# A nanobody against the edge of a bacterial acylphosphatase

The nanobody covered an exposed edge of the β-sheet of a bacterial acylphosphatase, together with the face of a neighbouring helix. All structures and outcomes described here were predicted by computation, and none was measured.

Target sequence: MTMQDHAAAATITVRGRVQGVGYRMFALRTARELGLVGTVRNEPDGRTVTIEVEGDRAAIETFAARCAQGPPRAHVEDCRIEWRTPTGQYRDFRIEV

Starting nanobody: QVQLVETGGGLVQPGGSLRLSCTASGFTISDYFMNWVRQAPGKGLEWLSSINEKIKLTLYADSVKGRFTISRDNAKNTLYLQMNSLQPDDTAVYFCAKSSGDFPSSGMDYWGQGTQVTVSS

The two are predicted to dock like this:
Amino acid sequence: MTMQDHAAAATITVRGRVQGVGYRMFALRTARELGLVGTVRNEPDGRTVTIEVEGDRAAIETFAARCAQGPPRAHVEDCRIEWRTPTGQYRDFRIEV
Amino acid sequence: QVQLVETGGGLVQPGGSLRLSCTASGFTISDYFMNWVRQAPGKGLEWLSSINEKIKLTLYADSVKGRFTISRDNAKNTLYLQMNSLQPDDTAVYFCAKSSGDFPSSGMDYWGQGTQVTVSS
């Protein structure tokens, strides 16, 4: 059995003043602290950060709560978590350009 | 005295929509994770969605994402579940519940009586 039988996954969509405020580095550091893999990216609208995350469900819940708070310069208006089936495609957590 | 009262259930055709309401008394819903949970005939409880306005967090189960929307009206101390694109598999008793801790996984300490939703042609 692979680790994927027990892992969880989510897409986290964060809206607000969340680009240009160190958000993606905050997400990277936080995901690594929690043992999570996936990606974070700025969306072209200037107001949205999208995170794909896989790992332990409790860790993803903790990660999402921290994402809802964001780094000091951010102002998060909404943080939406949509659980999904893990893909198993990530080996680490990375910022997408 | 904490109370949660669901309304808005009923019979609806496949593809239809309903909005469920849950009015709370005895506490302020915006301070807690509030949840929608359903129980289909002969099945266990299925968590659907949660919201905590204080921390700006909403969560959805995979089974209902894109079709159901959780929201609230603080002035009325009322939680909502907008259900679109309903299918027969959505037939269940729908409950609102207050989480006891920081996340729905911490358990739920107060429940409403439930409201029946039936999706049938």

Residues are numbered sequentially along each chain, without an antibody numbering scheme. In the starting model, Lys56 and Thr58 of the binder's CDR2 and framework Tyr60 formed backbone hydrogen bonds with target Cys79, Ile81 and Trp83, much like an added strand. From CDR3, Phe103 and Ser105 reached the target helix.

## The helix face and the strand edge

Step 1 changed binder Phe103 to Leu and Ser105 to Arg, and the predicted effect was strongly negative. Phe103 had rested against target Glu61 and Ala65, while Ser105 hydrogen-bonded to Glu61. The variant could not be placed reliably on the target, and neither substitution could be blamed individually.

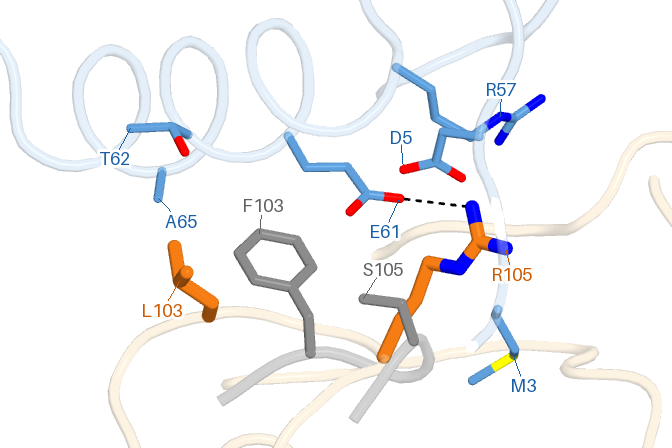
Phe103 to Leu and Ser105 to Arg near target Arg57, Glu61 and Ala65, with old side chains gray, new ones orange and target residues blue. These views use one predicted model apiece and draw its polar contacts as dashes; some don't hold up in repeat predictions, and the text doesn't count them.

Step 2, binder Lys56 to Tyr, also had a large negative predicted effect. The lysine had lain against target Glu77 and paired its backbone with Cys79. Tyrosine gave no dependable pose to inspect, but a flexible, positive side chain may suit that acidic neighbour better than a bulky ring.

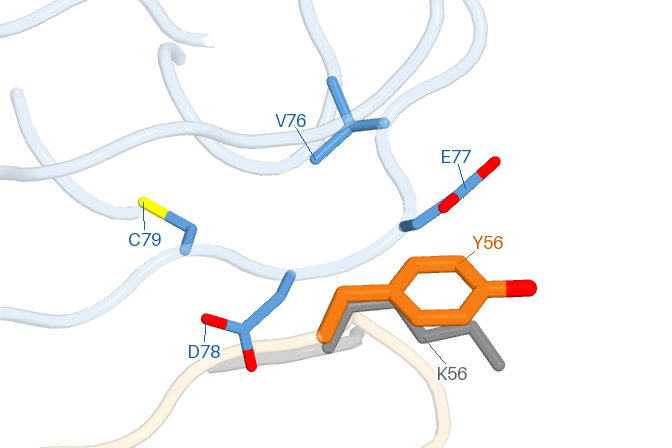
Lys56 to Tyr beside target Val76, Glu77, Asp78 and Cys79.

In step 3, binder Phe103 to Glu came out strongly negative in the prediction. The ring had touched target Glu61 and Ala65, and with glutamate the binding mode became uncertain. Repulsion from Glu61 was a plausible cause. The starting design remained the current lead.

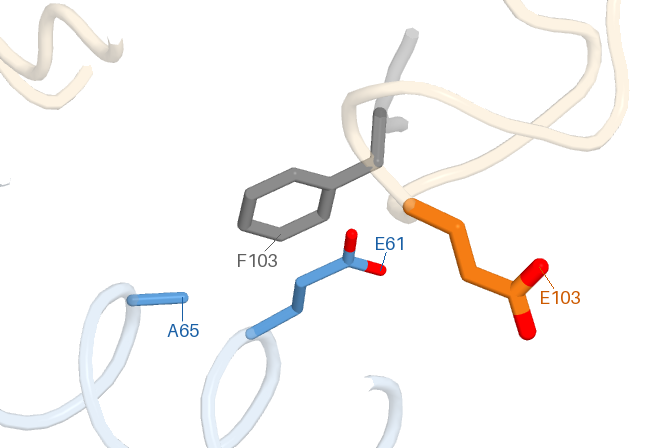
Phe103 to Glu with target Glu61 and Ala65.

## CDR2 and CDR3 along the helix

Step 4 changed binder Ile55 to Leu, with a positive predicted effect, and this variant became the current lead. Both isomers only grazed target Ala68, although binder Leu57 now packed against that alanine. Moving the side-chain branch away from the backbone may have let the loop settle differently, since the contacts at position 55 itself did not explain the gain.

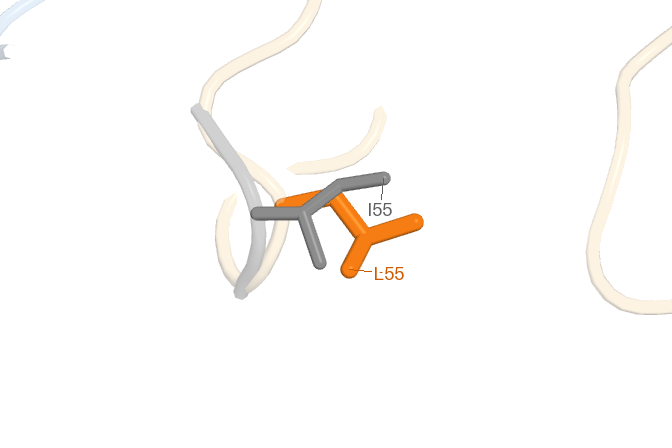
Ile55 to Leu, with no target residue near enough to be drawn.

For binder Ser105 to Gly, step 5, the predicted effect was strongly negative. Glycine removed the hydroxyl available for hydrogen bonding to target Glu61, and no trustworthy pose emerged. Either the loss of that bond or a more flexible CDR3 could have been responsible.

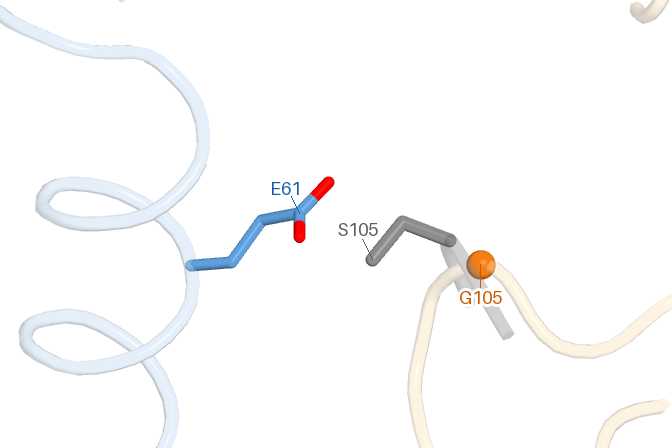
Ser105 to Gly next to target Glu61.

Step 6 combined binder Leu57 to Met with Phe103 to Thr. The predicted effect was large and positive, and both joined Leu55 in the current lead. Leu57 had contacted target Ala68 and Cys79, whereas methionine lay across Ala64, Ala65 and Ala68. Alanines leave a shallow nonpolar patch on a helix, which a long, pliable side chain can cover well. Phe103 had by then only brushed target Glu61 and Ala65, and threonine made no lasting contact. The methionine packing was an attractive explanation, but neither substitution was tested alone.

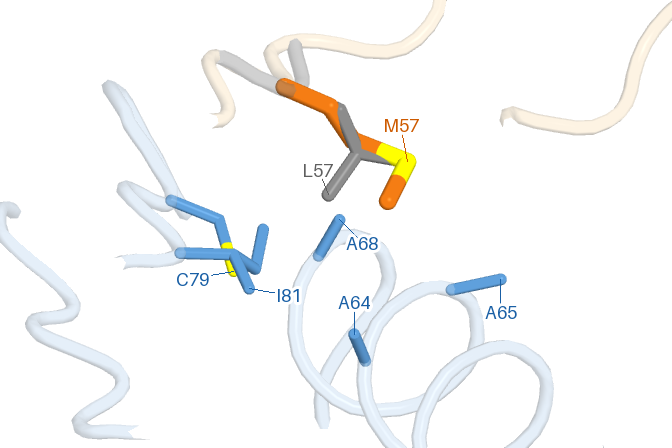
Leu57 to Met among target Ala64, Ala65, Ala68, Cys79 and Ile81.

## The charged face of the sheet

Step 7 paired binder Lys56 to Asp with Thr58 to Tyr, giving a strongly negative predicted effect. In the current lead, Lys56 had hydrogen-bonded to the backbone of target Val76 and Cys79, and Thr58 to that of Cys79 and Ile81. The variant had no reliable placement. An aspartate near target Glu77 and Asp78 may have been repelled, though the tyrosine's share was unknown.

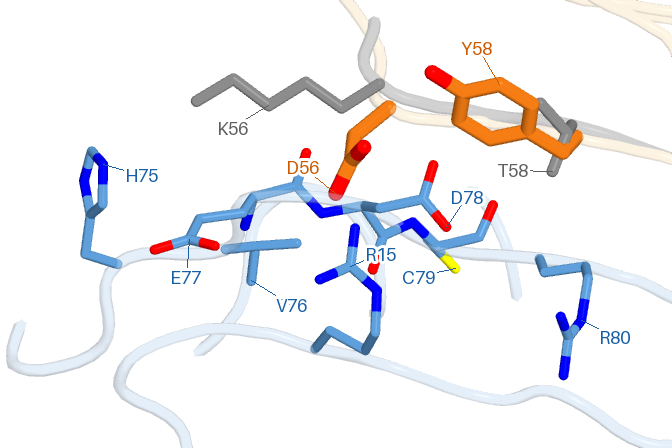
Lys56 to Asp and Thr58 to Tyr, laid onto the earlier design's pose, near target Arg15, Val76, Glu77, Asp78 and Arg80.

The predicted effect of step 8, binder Thr58 to Arg, was positive, and arginine was carried into the current lead. It kept the backbone bonds to target Cys79 and Ile81 and added a salt bridge to Asp78. Its charge also came close to target Arg15 and Arg80, but the attraction apparently outweighed that repulsion.

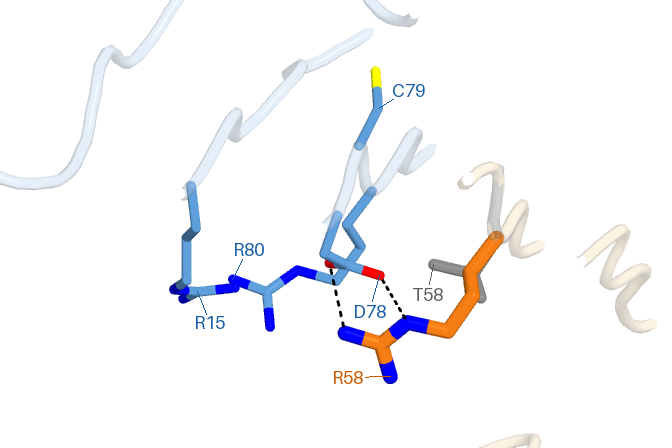
Thr58 to Arg with target Arg15, Asp78, Cys79 and Arg80.

Step 9 changed binder Asn52 to His and Arg58 to Tyr, and the predicted effect was negative. Neither residue at position 52 engaged the target consistently. Tyrosine preserved the backbone pairing but merely packed against target Asp78. Binder Lys56 gained a bond to the backbone of target Val76, and binder Met57 a contact with Ile81, seemingly too little to make up for the salt bridge.

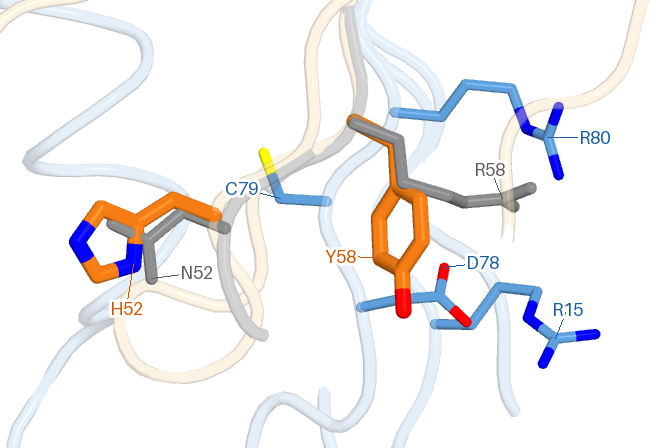
Arg58 to Tyr and Asn52 to His, shown with target Arg15, Asp78, Cys79 and Arg80.

In step 10, binder Arg58 to Tyr came with Ser105 to Arg, for a large negative predicted effect. Tyrosine traded the salt bridge for packing on target Asp78 and Arg80. Arg105 replaced the serine's hydrogen bond with a salt bridge to target Glu61, but also approached the positive charge of target Arg57. A new ion pair evidently did not guarantee an improvement.

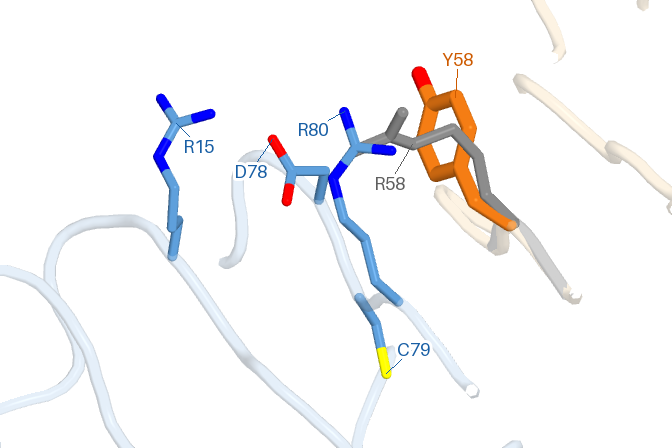
Arg58 to Tyr beside target Arg15, Asp78, Cys79 and Arg80.

Step 11 made binder Arg58 to Tyr alone, and the predicted effect was negative. The ring again lay on target Asp78 and Arg80 in place of the salt bridge. Binder Lys56 and Tyr60 gained hydrogen bonds to target Val76 and Arg80 respectively, while Lys56 lost its packing on target Glu77, and binder Met57 its packing on Ala68. Tyrosine thus sufficed for a setback like that of step 9, and the steeper fall in step 10 pointed to Arg105, perhaps through its bulk or its nearness to target Arg57.

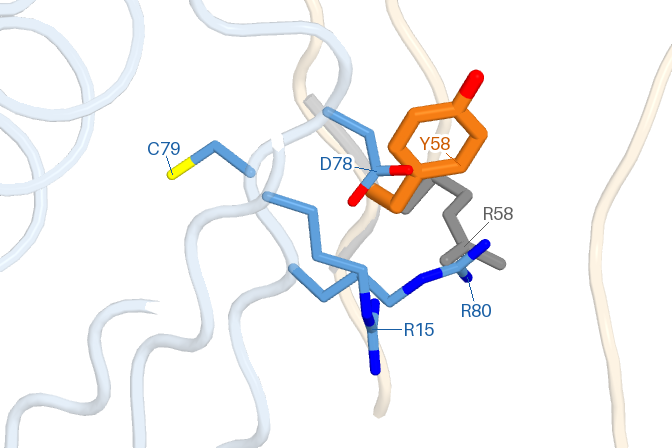
Arg58 to Tyr with target Arg15, Asp78, Cys79 and Arg80 around it.

## CDR2 between strand and helix

Binder Lys56 to Asn and Ser105 to Met, together in step 12, had a strongly negative predicted effect. Asparagine kept the contacts with target Glu77 and Cys79 and bonded to the backbone of Val76, but carried no charge. Methionine lost the hydrogen bond to target Glu61 and only skimmed that residue and Arg57. Either loss could have mattered.

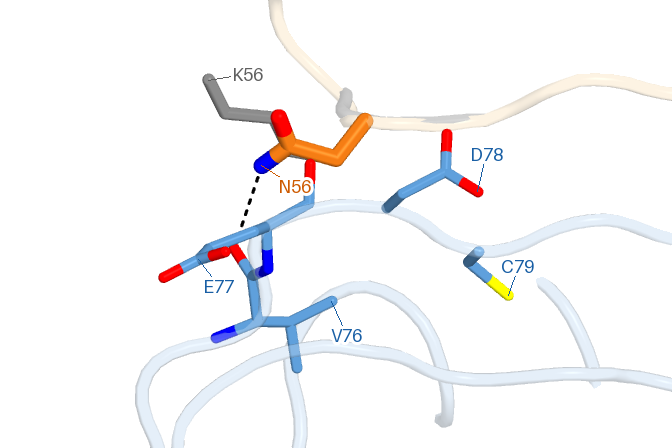
Lys56 to Asn near target Val76, Glu77, Asp78 and Cys79.

Step 13 changed binder Leu55 to Asp, and the predicted effect was large and negative. Both side chains made only glancing contact with target Ala68, and binder Met57 even gained packing on Ile81, so the contacts offered no explanation. A charge may be costly beside this nonpolar patch, or it may have altered the loop's shape.

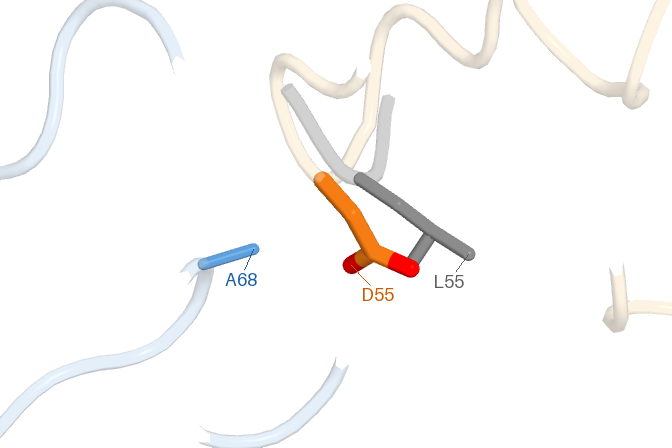
Leu55 to Asp beside target Ala68.

With binder Lys56 to His and Arg58 to Lys, step 14 produced a strongly negative predicted effect. Histidine still lay against target Glu77, lysine still formed a salt bridge with Asp78, and the backbone pairing survived, leaving the result unexplained by contacts. Losing the positive charge at 56 would fit the other variants there, but lysine may also have been a poor stand-in for arginine at 58.

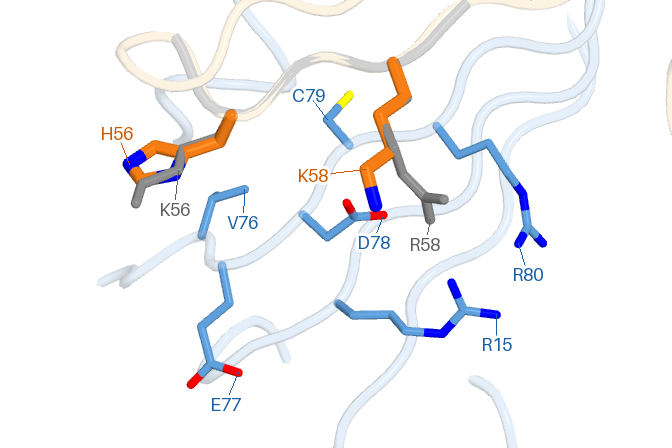
Arg58 to Lys and Lys56 to His with target Arg15, Glu77, Asp78 and Arg80.

In step 15, binder Met57 to Val was strongly negative in its predicted effect. Where methionine had spanned target Ala64, Ala65 and Ala68, valine scarcely reached Ala68, Cys79 and Ile81. It was probably too short to cover the helix, which supported a role for methionine in step 6.

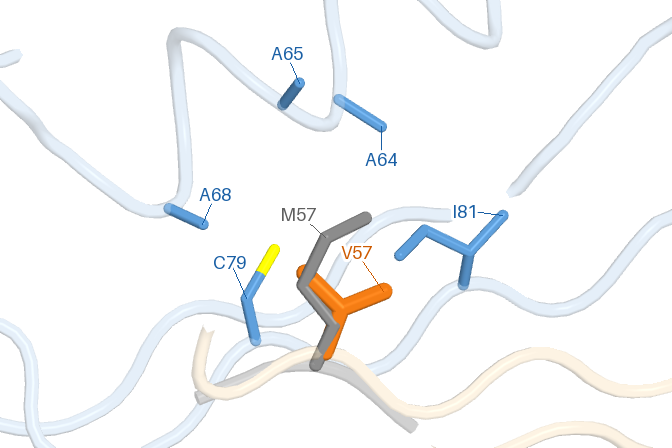
Met57 to Val among target Ala64, Ala65, Ala68, Cys79 and Ile81.

Step 16, binder Arg58 to Phe, had a negative predicted effect. Like tyrosine, phenylalanine kept the backbone bonds and rested on target Asp78 without pairing with its charge. The similar outcomes for the two rings suggested that the missing salt bridge was the common cause.

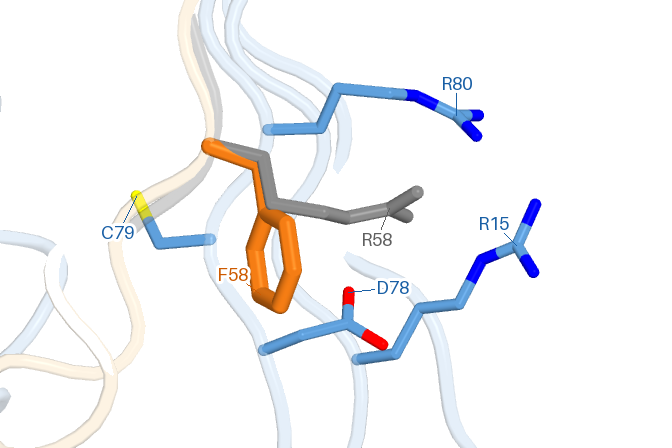
Arg58 to Phe near target Arg15, Asp78, Cys79 and Arg80.

## The whole interface

The best design overall was the one from step 8, predicted to be far better than the start and modelled with a confident interface. It carried Ile55 to Leu, Leu57 to Met, Thr58 to Arg and Phe103 to Thr.

Final nanobody: QVQLVETGGGLVQPGGSLRLSCTASGFTISDYFMNWVRQAPGKGLEWLSSINEKLKMRLYADSVKGRFTISRDNAKNTLYLQMNSLQPDDTAVYFCAKSSGDTPSSGMDYWGQGTQVTVSS

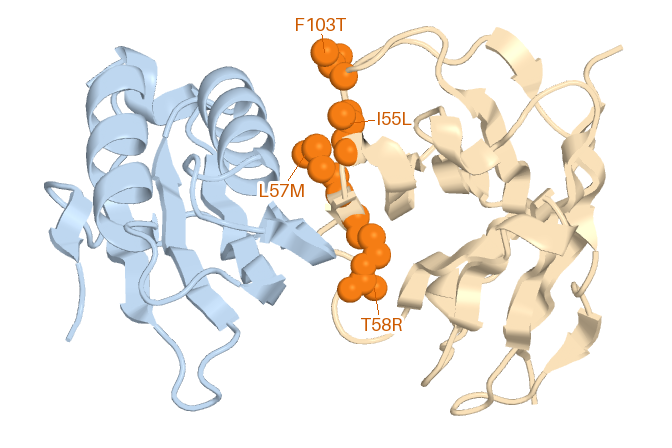
The final complex, with the target pale blue, the binder pale orange and side chains that differ from the start as orange spheres.

The predictions favored a binder that extended the target's sheet, pairing the backbone of positions 56, 58 and 60 with target Cys79, Ile81 and Trp83. Around that strand, binder Trp47 lay on target Trp83, Leu59 on Ile81, Tyr60 on Arg80 and Glu82, Asp62 on Arg84, and Lys65 on Glu82, although none of these was varied.

Among binder side chains, the predictions favored lysine at 56 beside target Glu77, a long, nonpolar methionine at 57 over the helix alanines, and arginine at 58 paired with target Asp78. They also preferred leucine at 55 and a small hydrogen-bonding serine at 105 facing target Glu61, while position 103 needed no aromatic ring when Met57 was present. They disfavored acidic residues at 55 and 103, a short side chain at 57 and rings in place of Arg58. Every variant that replaced Lys56 or Ser105 was predicted to be far worse, though most of those carried a second substitution.